The target is a 4-oxalocrotonate tautomerase-like domain-containing protein from Rhizobiaceae.

Target sequence: MPFLHIRLAGRTLTDGERLHLQDEATRLAVTLLGKRAEATAVLVEGTPIADWTIGARRQKVAGHFEILISEGTNTAEEKARFITAAYALLEETLGAHLDPVTYVVIRDIAMDSWGYGGQTQESRRVAVAA

Starting minibinder sequence: SLLEEEQDAQWDVAFFIHLIKKIHPLPEDDENYKEAKKINEKAFEYRRKFFDSKDEKEKKKLLEEVLKLRKEALELFKKVLKEVEENQ

The two are predicted to dock like this:
């Protein structure tokens, strides 16, 4: 049920590399956060490297990793492990020029403030619970 | 599968906490809420061990323990919600 948004710049991924990144991101959500693979959505988006700075300096490559999850479903420890692994995945993907000031963001979303299939996460559970 | 059952149970726990927080004025002062939270914290400790284990027999046993603790916490959270609703 998470949504993962991976923004990359400075490299053009082949189809195989992009699929590998999407598969690995899904595996991290499953194995570190206990999410269901079939409900994990991943968007990989390329952005122009010229649009990025760190410390007001141009970068050779850049990345950002955001994940949306339901509040209360993961601990601080699980989130810390995910941040470490997601950063490592970005570094694997973009290479050694990746600046360590590269953010991985986990957003806890209240269950009545997001959803899929046209329903809030809250309303989906109410509809299933008998 | 056992994994799907645990995932559903964890979702249910998070859902009931969400509902309790919407209507309970001071959940951190509620003794049953605190106890349910402690049980759920224990479940997360076993879940971490489950993720770390490389032995499939051990992983199954750990996951069974996680599920047991989730169900215990869930029943207590349900009790908390019912009591708060009755006092509204």
């Amino acid at each position: 049920m998470p949504f993962l948004h991976i923004r990359l710049a400075g490299r053009t991924l082949t189809d195989g590399e992009r699929l590998h990144l999407q598969d690995e991101a899904t595996r991290l959500a499953v194995t570190l956060l206990g999410k269901r693979a079939e409900a994990t959505a991943v968007l990989v988006e390329g952005t122009p490297i010229a649009d990025w700075t760190i410390g007001a300096r141009r970068q050779k490559v850049a990345g950002h990793f955001e994940i949306l999850i339901s509040e209360g479903t993961n601990t601080a420890e699980e989130k810390a492990r995910f941040i470490t692994a997601a950063y490592a995945l970005l570094e694997e993907t973009l290479g050694a020029h990746l600046d360590p000031v590269t953010y991985v963001v986990i957003r806890d979303i209240a269950m009545d403030s997001w959803g899929y299939g046209g329903q809030t996460q809250e309303s989906r559970r109410v509809a299933v619970a008998a | 599968s056992l994994l799907e059952e645990e995932q559903d149970a964890q979702w249910d726990v998070a859902f009931f906490i969400h509902l309790i927080k919407k209507i309970h004025p001071l959940p951190e002062d509620d003794e049953n809420y605190k106890e349910a939270k402690k049980i759920n914290e224990k479940a997360f400790e076993y879940r971490r061990k489950f993720f770390d284990s490389k032995d499939e027999k051990e992983k199954k046993k750990l996951l069974e323990e996680v599920l047991k603790l989730r169900k215990e916490a869930l029943e207590l959270f349900k009790k908390v919600l019912k009591e708060v609703e009755e006092n509204q």

Every structure and every effect on binding described here comes from computation, and none has been measured.

Ala14→Gln + Phe44→Arg ranks far lower than the starting design. In the binder's first helix, Ala14 just grazes target Glu71, Gly72, Thr73 and Met111, while Phe44 in the second helix rests against target Thr75 and Glu78. The mutant cannot be placed reliably on the target. Glutamine may crowd a tight spot, or arginine may replace the ring poorly, but the pair cannot separate these explanations.

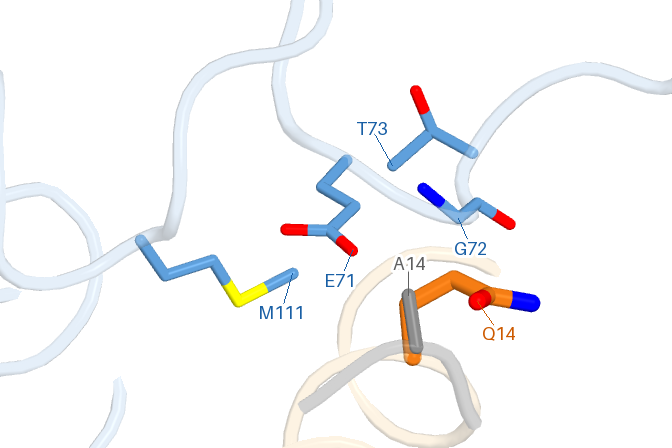
Ala14→Gln beside target Glu71, Gly72, Thr73 and Met111, with the old side chain gray, the new one orange and the target's residues blue. Only one of the repeated predictions is pictured each time, with dashes for its possible hydrogen bonds; the discussion ignores those that don't recur across predictions.

Glu6→Met gives a predicted loss. Neither side chain at this first-helix position keeps a lasting contact with the target. Elsewhere, binder Ala14 settles against target Gly72, and binder Phe44 trades target Glu78 for Thr73. These shifts do not clearly explain the loss, and the starting design remains the incumbent.

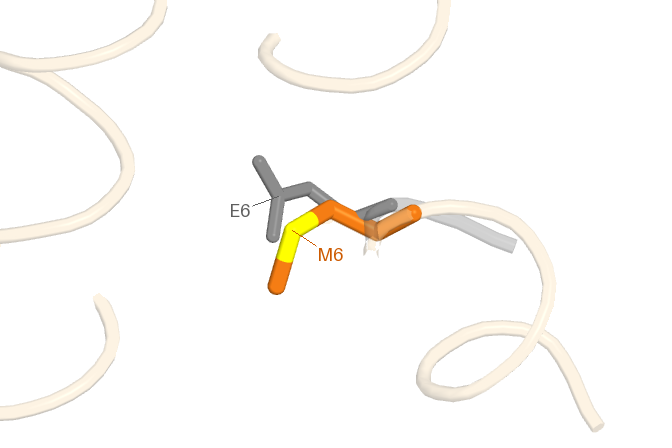
Glu6→Met, with no target residue near enough to be drawn.

Phe15→Asn + Phe44→Glu leaves predicted affinity about level. In the first helix, Phe15 lies across target Met111, Glu122, Arg125 and Val126; asparagine keeps Met111 and hydrogen-bonds to the Glu122 backbone. Binder Glu44 still touches target Thr75 but brings a negative charge near Glu78. Meanwhile, binder Asp8 gains a salt bridge to target Arg125. Gains and losses may cancel, and neither ring seems indispensable. The mutant is not kept.

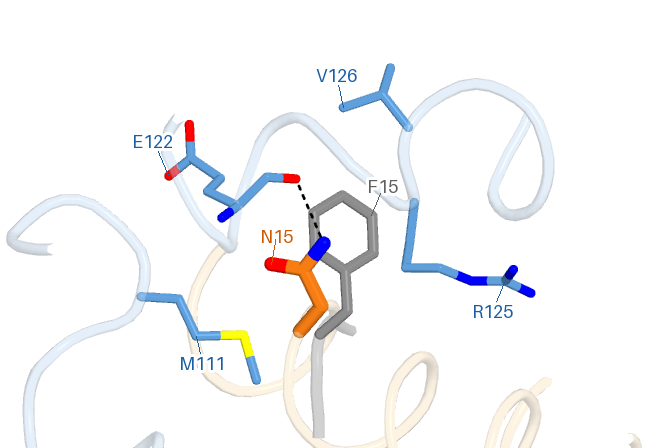
Phe15→Asn with target Met111, Glu122, Arg125 and Val126.

With Glu4→Lys + Phe15→Ala, predicted affinity increases. Near the start of the first helix, Glu4 sits close to the like-charged target Glu38. Lysine removes that pairing and keeps a backbone hydrogen bond with target Arg36. Binder Ala15 touches only target Arg125, but binder Phe16 and Leu19 now reach target Ala129 and Val126, and binder Phe44 moves from target Glu78 to Thr73. Less repulsion and a closer fit of the helix are both plausible causes. Both mutations go forward in the new incumbent.

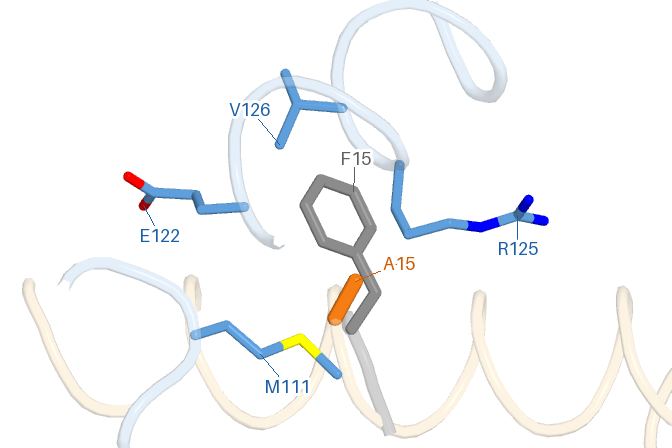
Phe15→Ala among target Met111, Glu122, Arg125 and Val126.

Lys22→Leu brings a large predicted loss. Lys22, far along the binder's first helix, forms salt bridges with target Asp112 and Glu122, whereas leucine holds no contact. Binder Gln10, Trp11 and Ala15 also lose interactions. Since this is a lone mutation, it is good evidence that this acidic patch favors a positive partner over a hydrophobic one.

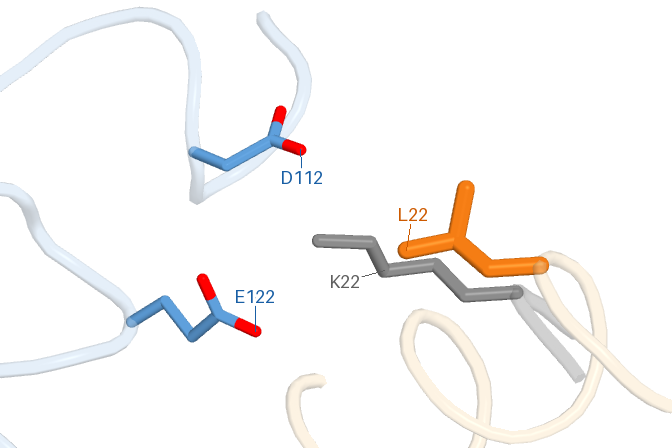
Lys22→Leu next to target Asp112 and Glu122.

Ala15→Phe + Arg48→Glu falls far below the incumbent in rank. The restored ring again covers target Met111, Glu122, Arg125 and Val126. In the second helix, Arg48 forms a salt bridge with target Glu77, despite the nearby target Arg81; glutamate loses that bridge and hardly reaches Glu77. Binder Lys4 and Gln7 also lose contacts with target Arg36. The charge reversal is a likely cost, though the returning bulk at position 15 may contribute.

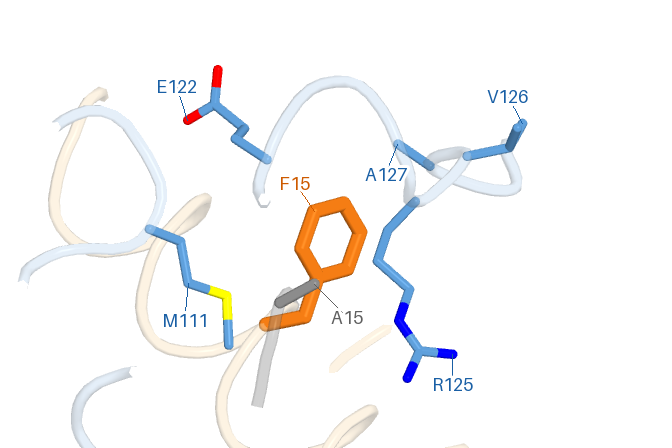
Ala15→Phe with target Met111, Glu122, Arg125, Val126 and Ala127.

Predicted affinity decreases with Lys4→Gln. Glutamine keeps the backbone hydrogen bond with target Arg36 and also leans against that residue, while binder Trp11 loses touch with target Ser70. The added contact does not pay off, perhaps because a neutral amide lacks lysine's attraction to the nearby target Glu38.

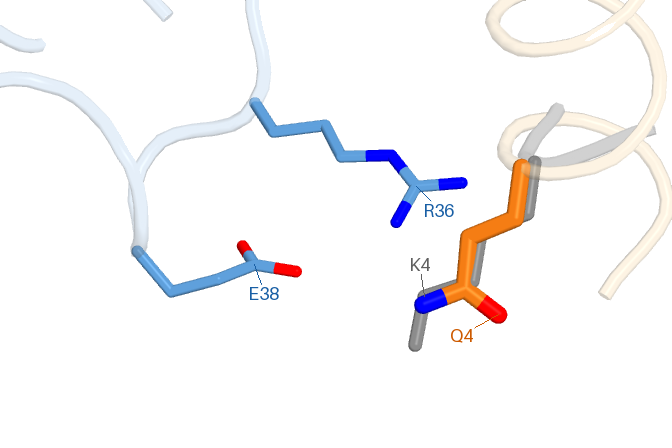
Lys4→Gln near target Arg36 and Glu38.

For Ala15→Arg + Arg47→Phe, the predicted loss is large. Binder Ala15 lies against target Arg125, so arginine there would bring positive charges together. Arg47, in the second helix, hydrogen-bonds to the backbone of target Thr73 and forms a salt bridge with Glu78, and a phenyl ring can do neither. No dependable binding pose emerges, and either mutation could be responsible.

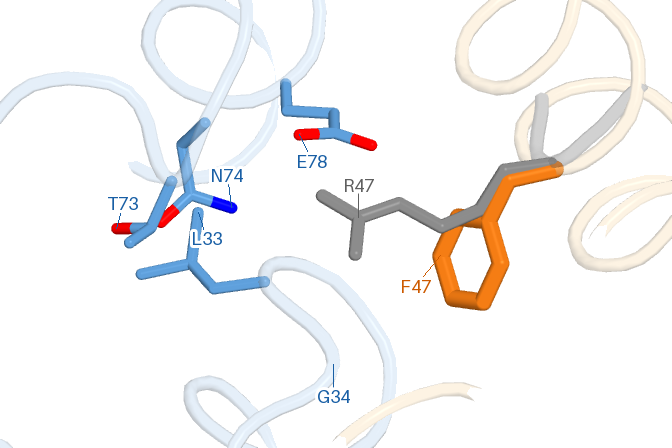
Arg47→Phe, overlaid on the incumbent's pose, with target Leu33, Gly34, Thr73, Asn74 and Glu78.

Asp8→Tyr + His18→Ala ranks far lower. Both positions lie in the first helix. Asp8 forms salt bridges with target Arg36 and Arg125, and His18 nestles against target Met111, Asp112 and Glu122, hydrogen-bonding to the last. Tyrosine removes the charge, and alanine removes the ring. The mutant's position on the target becomes uncertain, which suggests that at least one of these polar anchors matters.

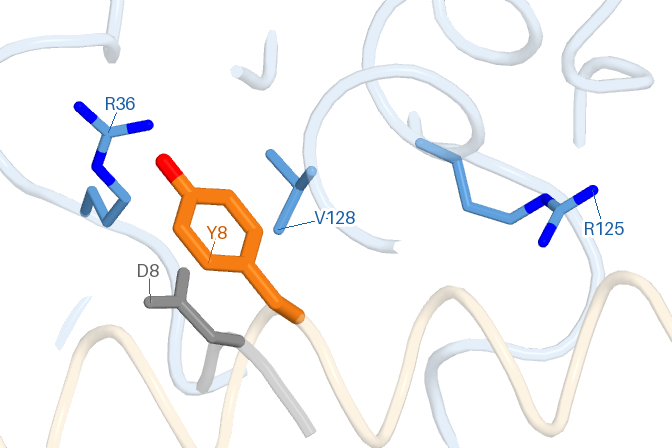
Asp8→Tyr beside target Arg36, Arg125 and Val128.

Lys4→Leu + Lys22→Arg lowers predicted affinity. Like glutamine, leucine at binder position 4 leans on target Arg36 but carries no charge, and binder Trp11 again loses target Ser70. Binder Arg22 keeps the salt bridge to target Glu122 but gives up the one to Asp112. Its broader charged tip may fit this acidic pair less well, although the loss could also come from position 4.

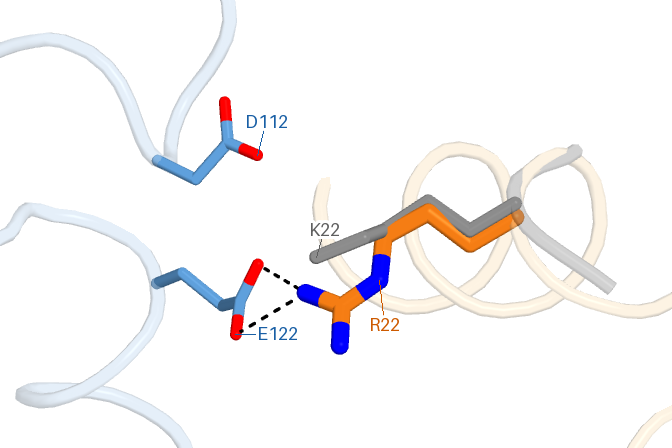
Lys22→Arg with target Asp112 and Glu122.

A large predicted loss follows His18→Tyr + Phe44→Asn, and the model cannot settle on a bound arrangement. Tyrosine may be too long for the space that binder His18 fills beside target Met111, Asp112 and Glu122. Asparagine offers less surface than binder Phe44 to target Thr73 and Thr75. An earlier mutant lost Phe44 with no net cost, which casts some suspicion on position 18 without isolating it.

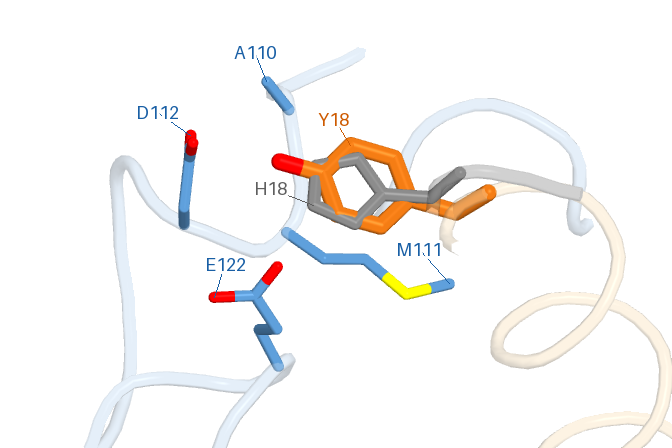
His18→Tyr among target Ala110, Met111, Asp112 and Glu122.

Lys4→Asp ranks lower than the incumbent. The backbone hydrogen bond with target Arg36 survives, as expected for a bond that needs no particular side chain. However, binder Asp8 and Gln10 lose their backbone-mediated hydrogen bonds with target Arg125 and Gly72. Returning an acid to the neighborhood of target Glu38 may nudge the helix out of its preferred position.

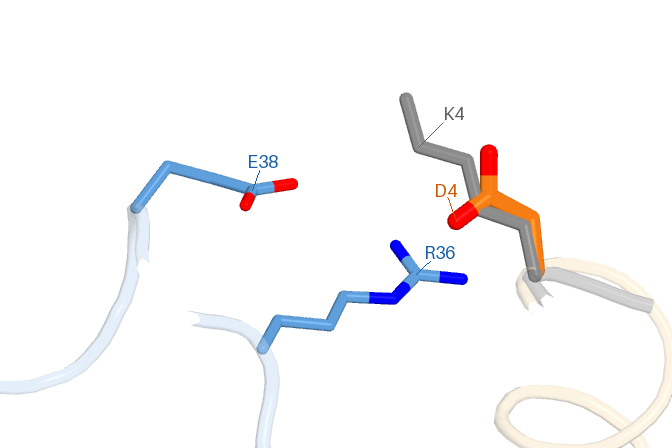
Lys4→Asp near target Arg36 and Glu38.

Predicted affinity decreases sharply for His18→Lys + Phe44→Leu, which yields no trustworthy pose. On paper both look reasonable: lysine could pair with target Asp112 or Glu122, and leucine keeps a nonpolar surface facing target Thr73 and Thr75. Yet neither reproduces a flat ring. Every mutant lacking binder His18 has lost its pose, so shape may matter as much as charge there, though each carries a second mutation.

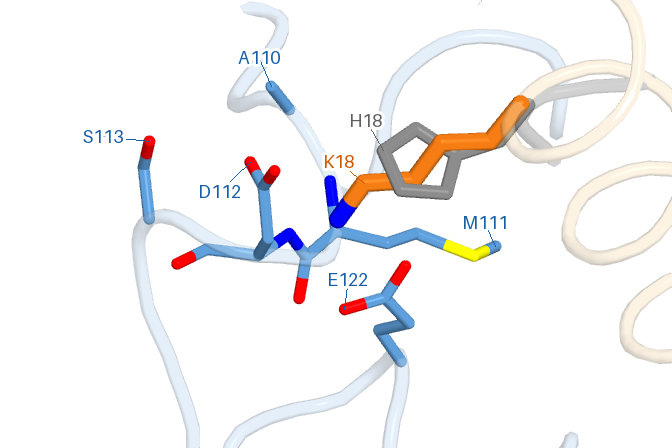
His18→Lys, superposed on the incumbent's pose, with target Ala110, Met111, Asp112, Ser113 and Glu122.

Lys4→Arg + Asp52→Arg produces a large predicted loss. Binder Arg4 forms a salt bridge with target Glu38 but also comes close to the like-charged Arg36, and binder Gln7 loses its hold on Arg36. In the second helix, Asp52 pairs with target Arg81, whereas arginine turns to Glu77, already the partner of binder Arg48. The new salt bridges apparently do not make up for the interactions they disturb.

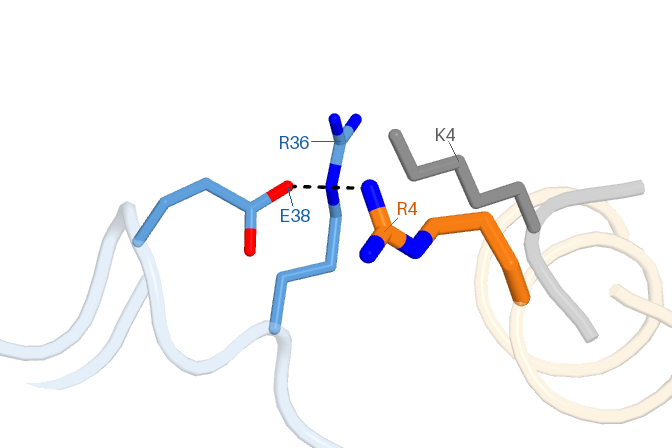
Lys4→Arg with target Arg36 and Glu38.

Gln10→Val gives a predicted gain. In the first helix, Gln10 hydrogen-bonds to the backbone of target Gly72 and touches Thr73. Valine gives up the hydrogen bond but keeps the Thr73 contact, and binder Ala14 now rests against Gly72. A compact nonpolar side chain may let the helix sit more snugly on this target loop, with no flexible amide to hold in place. Val10 joins Lys4 and Ala15 in the incumbent.

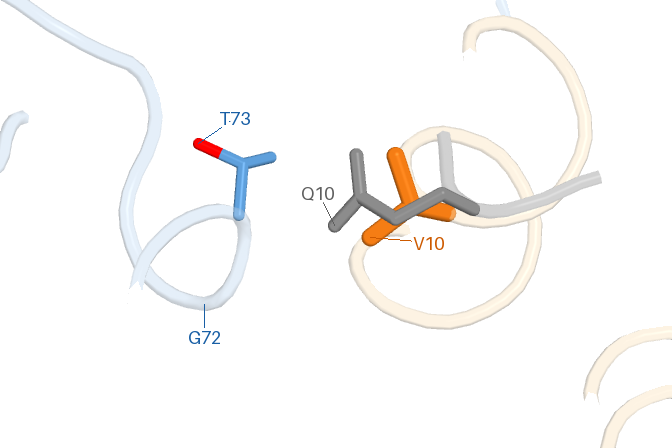
Gln10→Val beside target Gly72 and Thr73.

Lys4→Arg + Ala14→Gly ranks lower. Binder Arg4 again reaches target Glu38 at the price of approaching Arg36, which loses its hydrogen bond to binder Gln7 and its salt bridge to binder Asp8. Glycine removes the methyl group that meets target Gly72, leaving only glancing contact, and it generally destabilizes helices. Both mutations could contribute, and neither is kept.

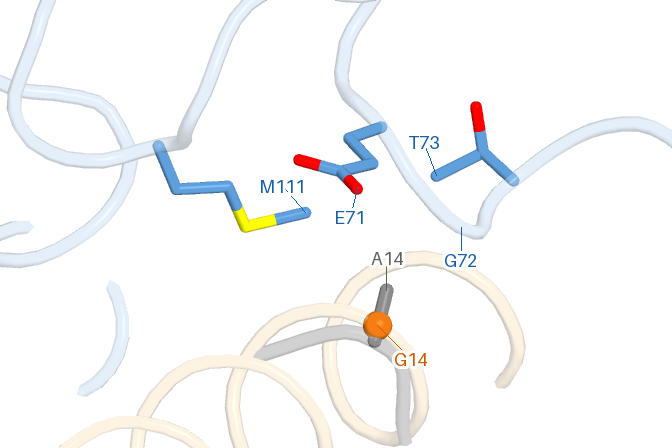
Ala14→Gly with target Glu71, Gly72, Thr73 and Met111.

With Trp11→Glu + Phe16→Tyr, the design ranks higher and both mutations are kept. In the first helix, Trp11 touches target Met1, Thr73, Gln121 and Arg125, while glutamate retains only Met1 and Arg125. A smaller, acidic side chain may suit the positive surroundings of Arg125, although no salt bridge is modelled. Binder Phe16 only brushes target Ala129, and tyrosine makes no persistent contact. That points toward position 11, but the contacts do not settle the cause.

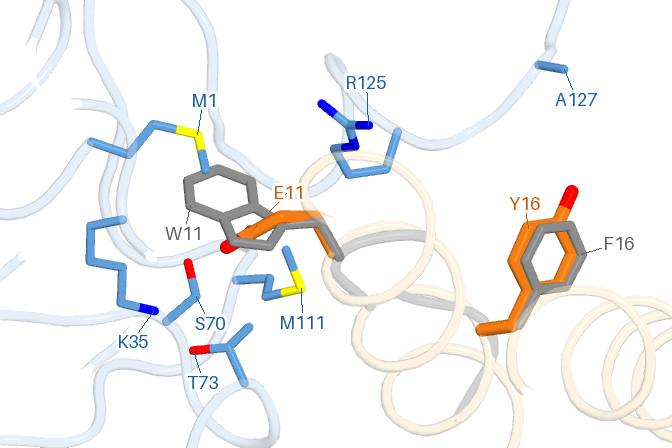
Trp11→Glu + Phe16→Tyr, with target Met1, Lys35, Ser70, Thr73, Met111, Arg125 and Ala127.

This mutant is the best design overall. It carries Glu4→Lys + Gln10→Val + Trp11→Glu + Phe15→Ala + Phe16→Tyr, ranks far higher than the starting design and has a confidently predicted interface.

Final sequence: SLLKEEQDAVEDVAAYIHLIKKIHPLPEDDENYKEAKKINEKAFEYRRKFFDSKDEKEKKKLLEEVLKLRKEALELFKKVLKEVEENQ

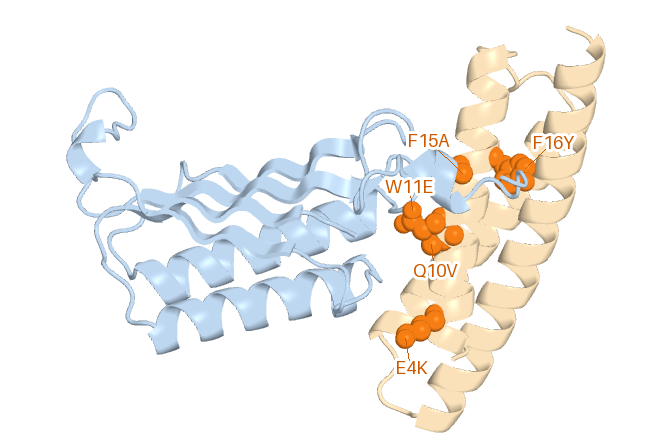
The whole final complex, with the target pale blue, the binder pale orange and the side chains that differ from the start as orange spheres.

The predictions favor a binder that matches this target's charged patches and keeps the middle of its first helix compact. Target Arg36 and Arg125 are met by the binder's acidic Asp8, with Gln7 hydrogen-bonding to Arg36 and Asp12 and Glu11 beside Arg125. Lysine is the preferred residue at binder position 4, where it pairs with target Glu38 in the final model. Small nonpolar side chains suit binder positions 10, 14 and 15, facing target Thr73, Gly72 and Met111. Target Asp112 and Glu122 favor binder Lys22, which has the clearest single-mutation support, and probably His18.

On the second helix, the favored design keeps Arg47, Arg48 and Asp52 opposite target Glu78, Glu77 and Arg81, though these were changed only in pairs with other positions. Binder Phe44 covers target Thr73 and Thr75, and the untested Phe51 lies against target Thr31, Leu32, Gly34 and Glu78.

The predictions argue against removing or reversing the paired charges, replacing His18, or putting an acid, a neutral residue or arginine at binder position 4. Large rings at binder positions 11 and 15 appear unnecessary, since the higher-ranking designs shed them even though they touch more of the target.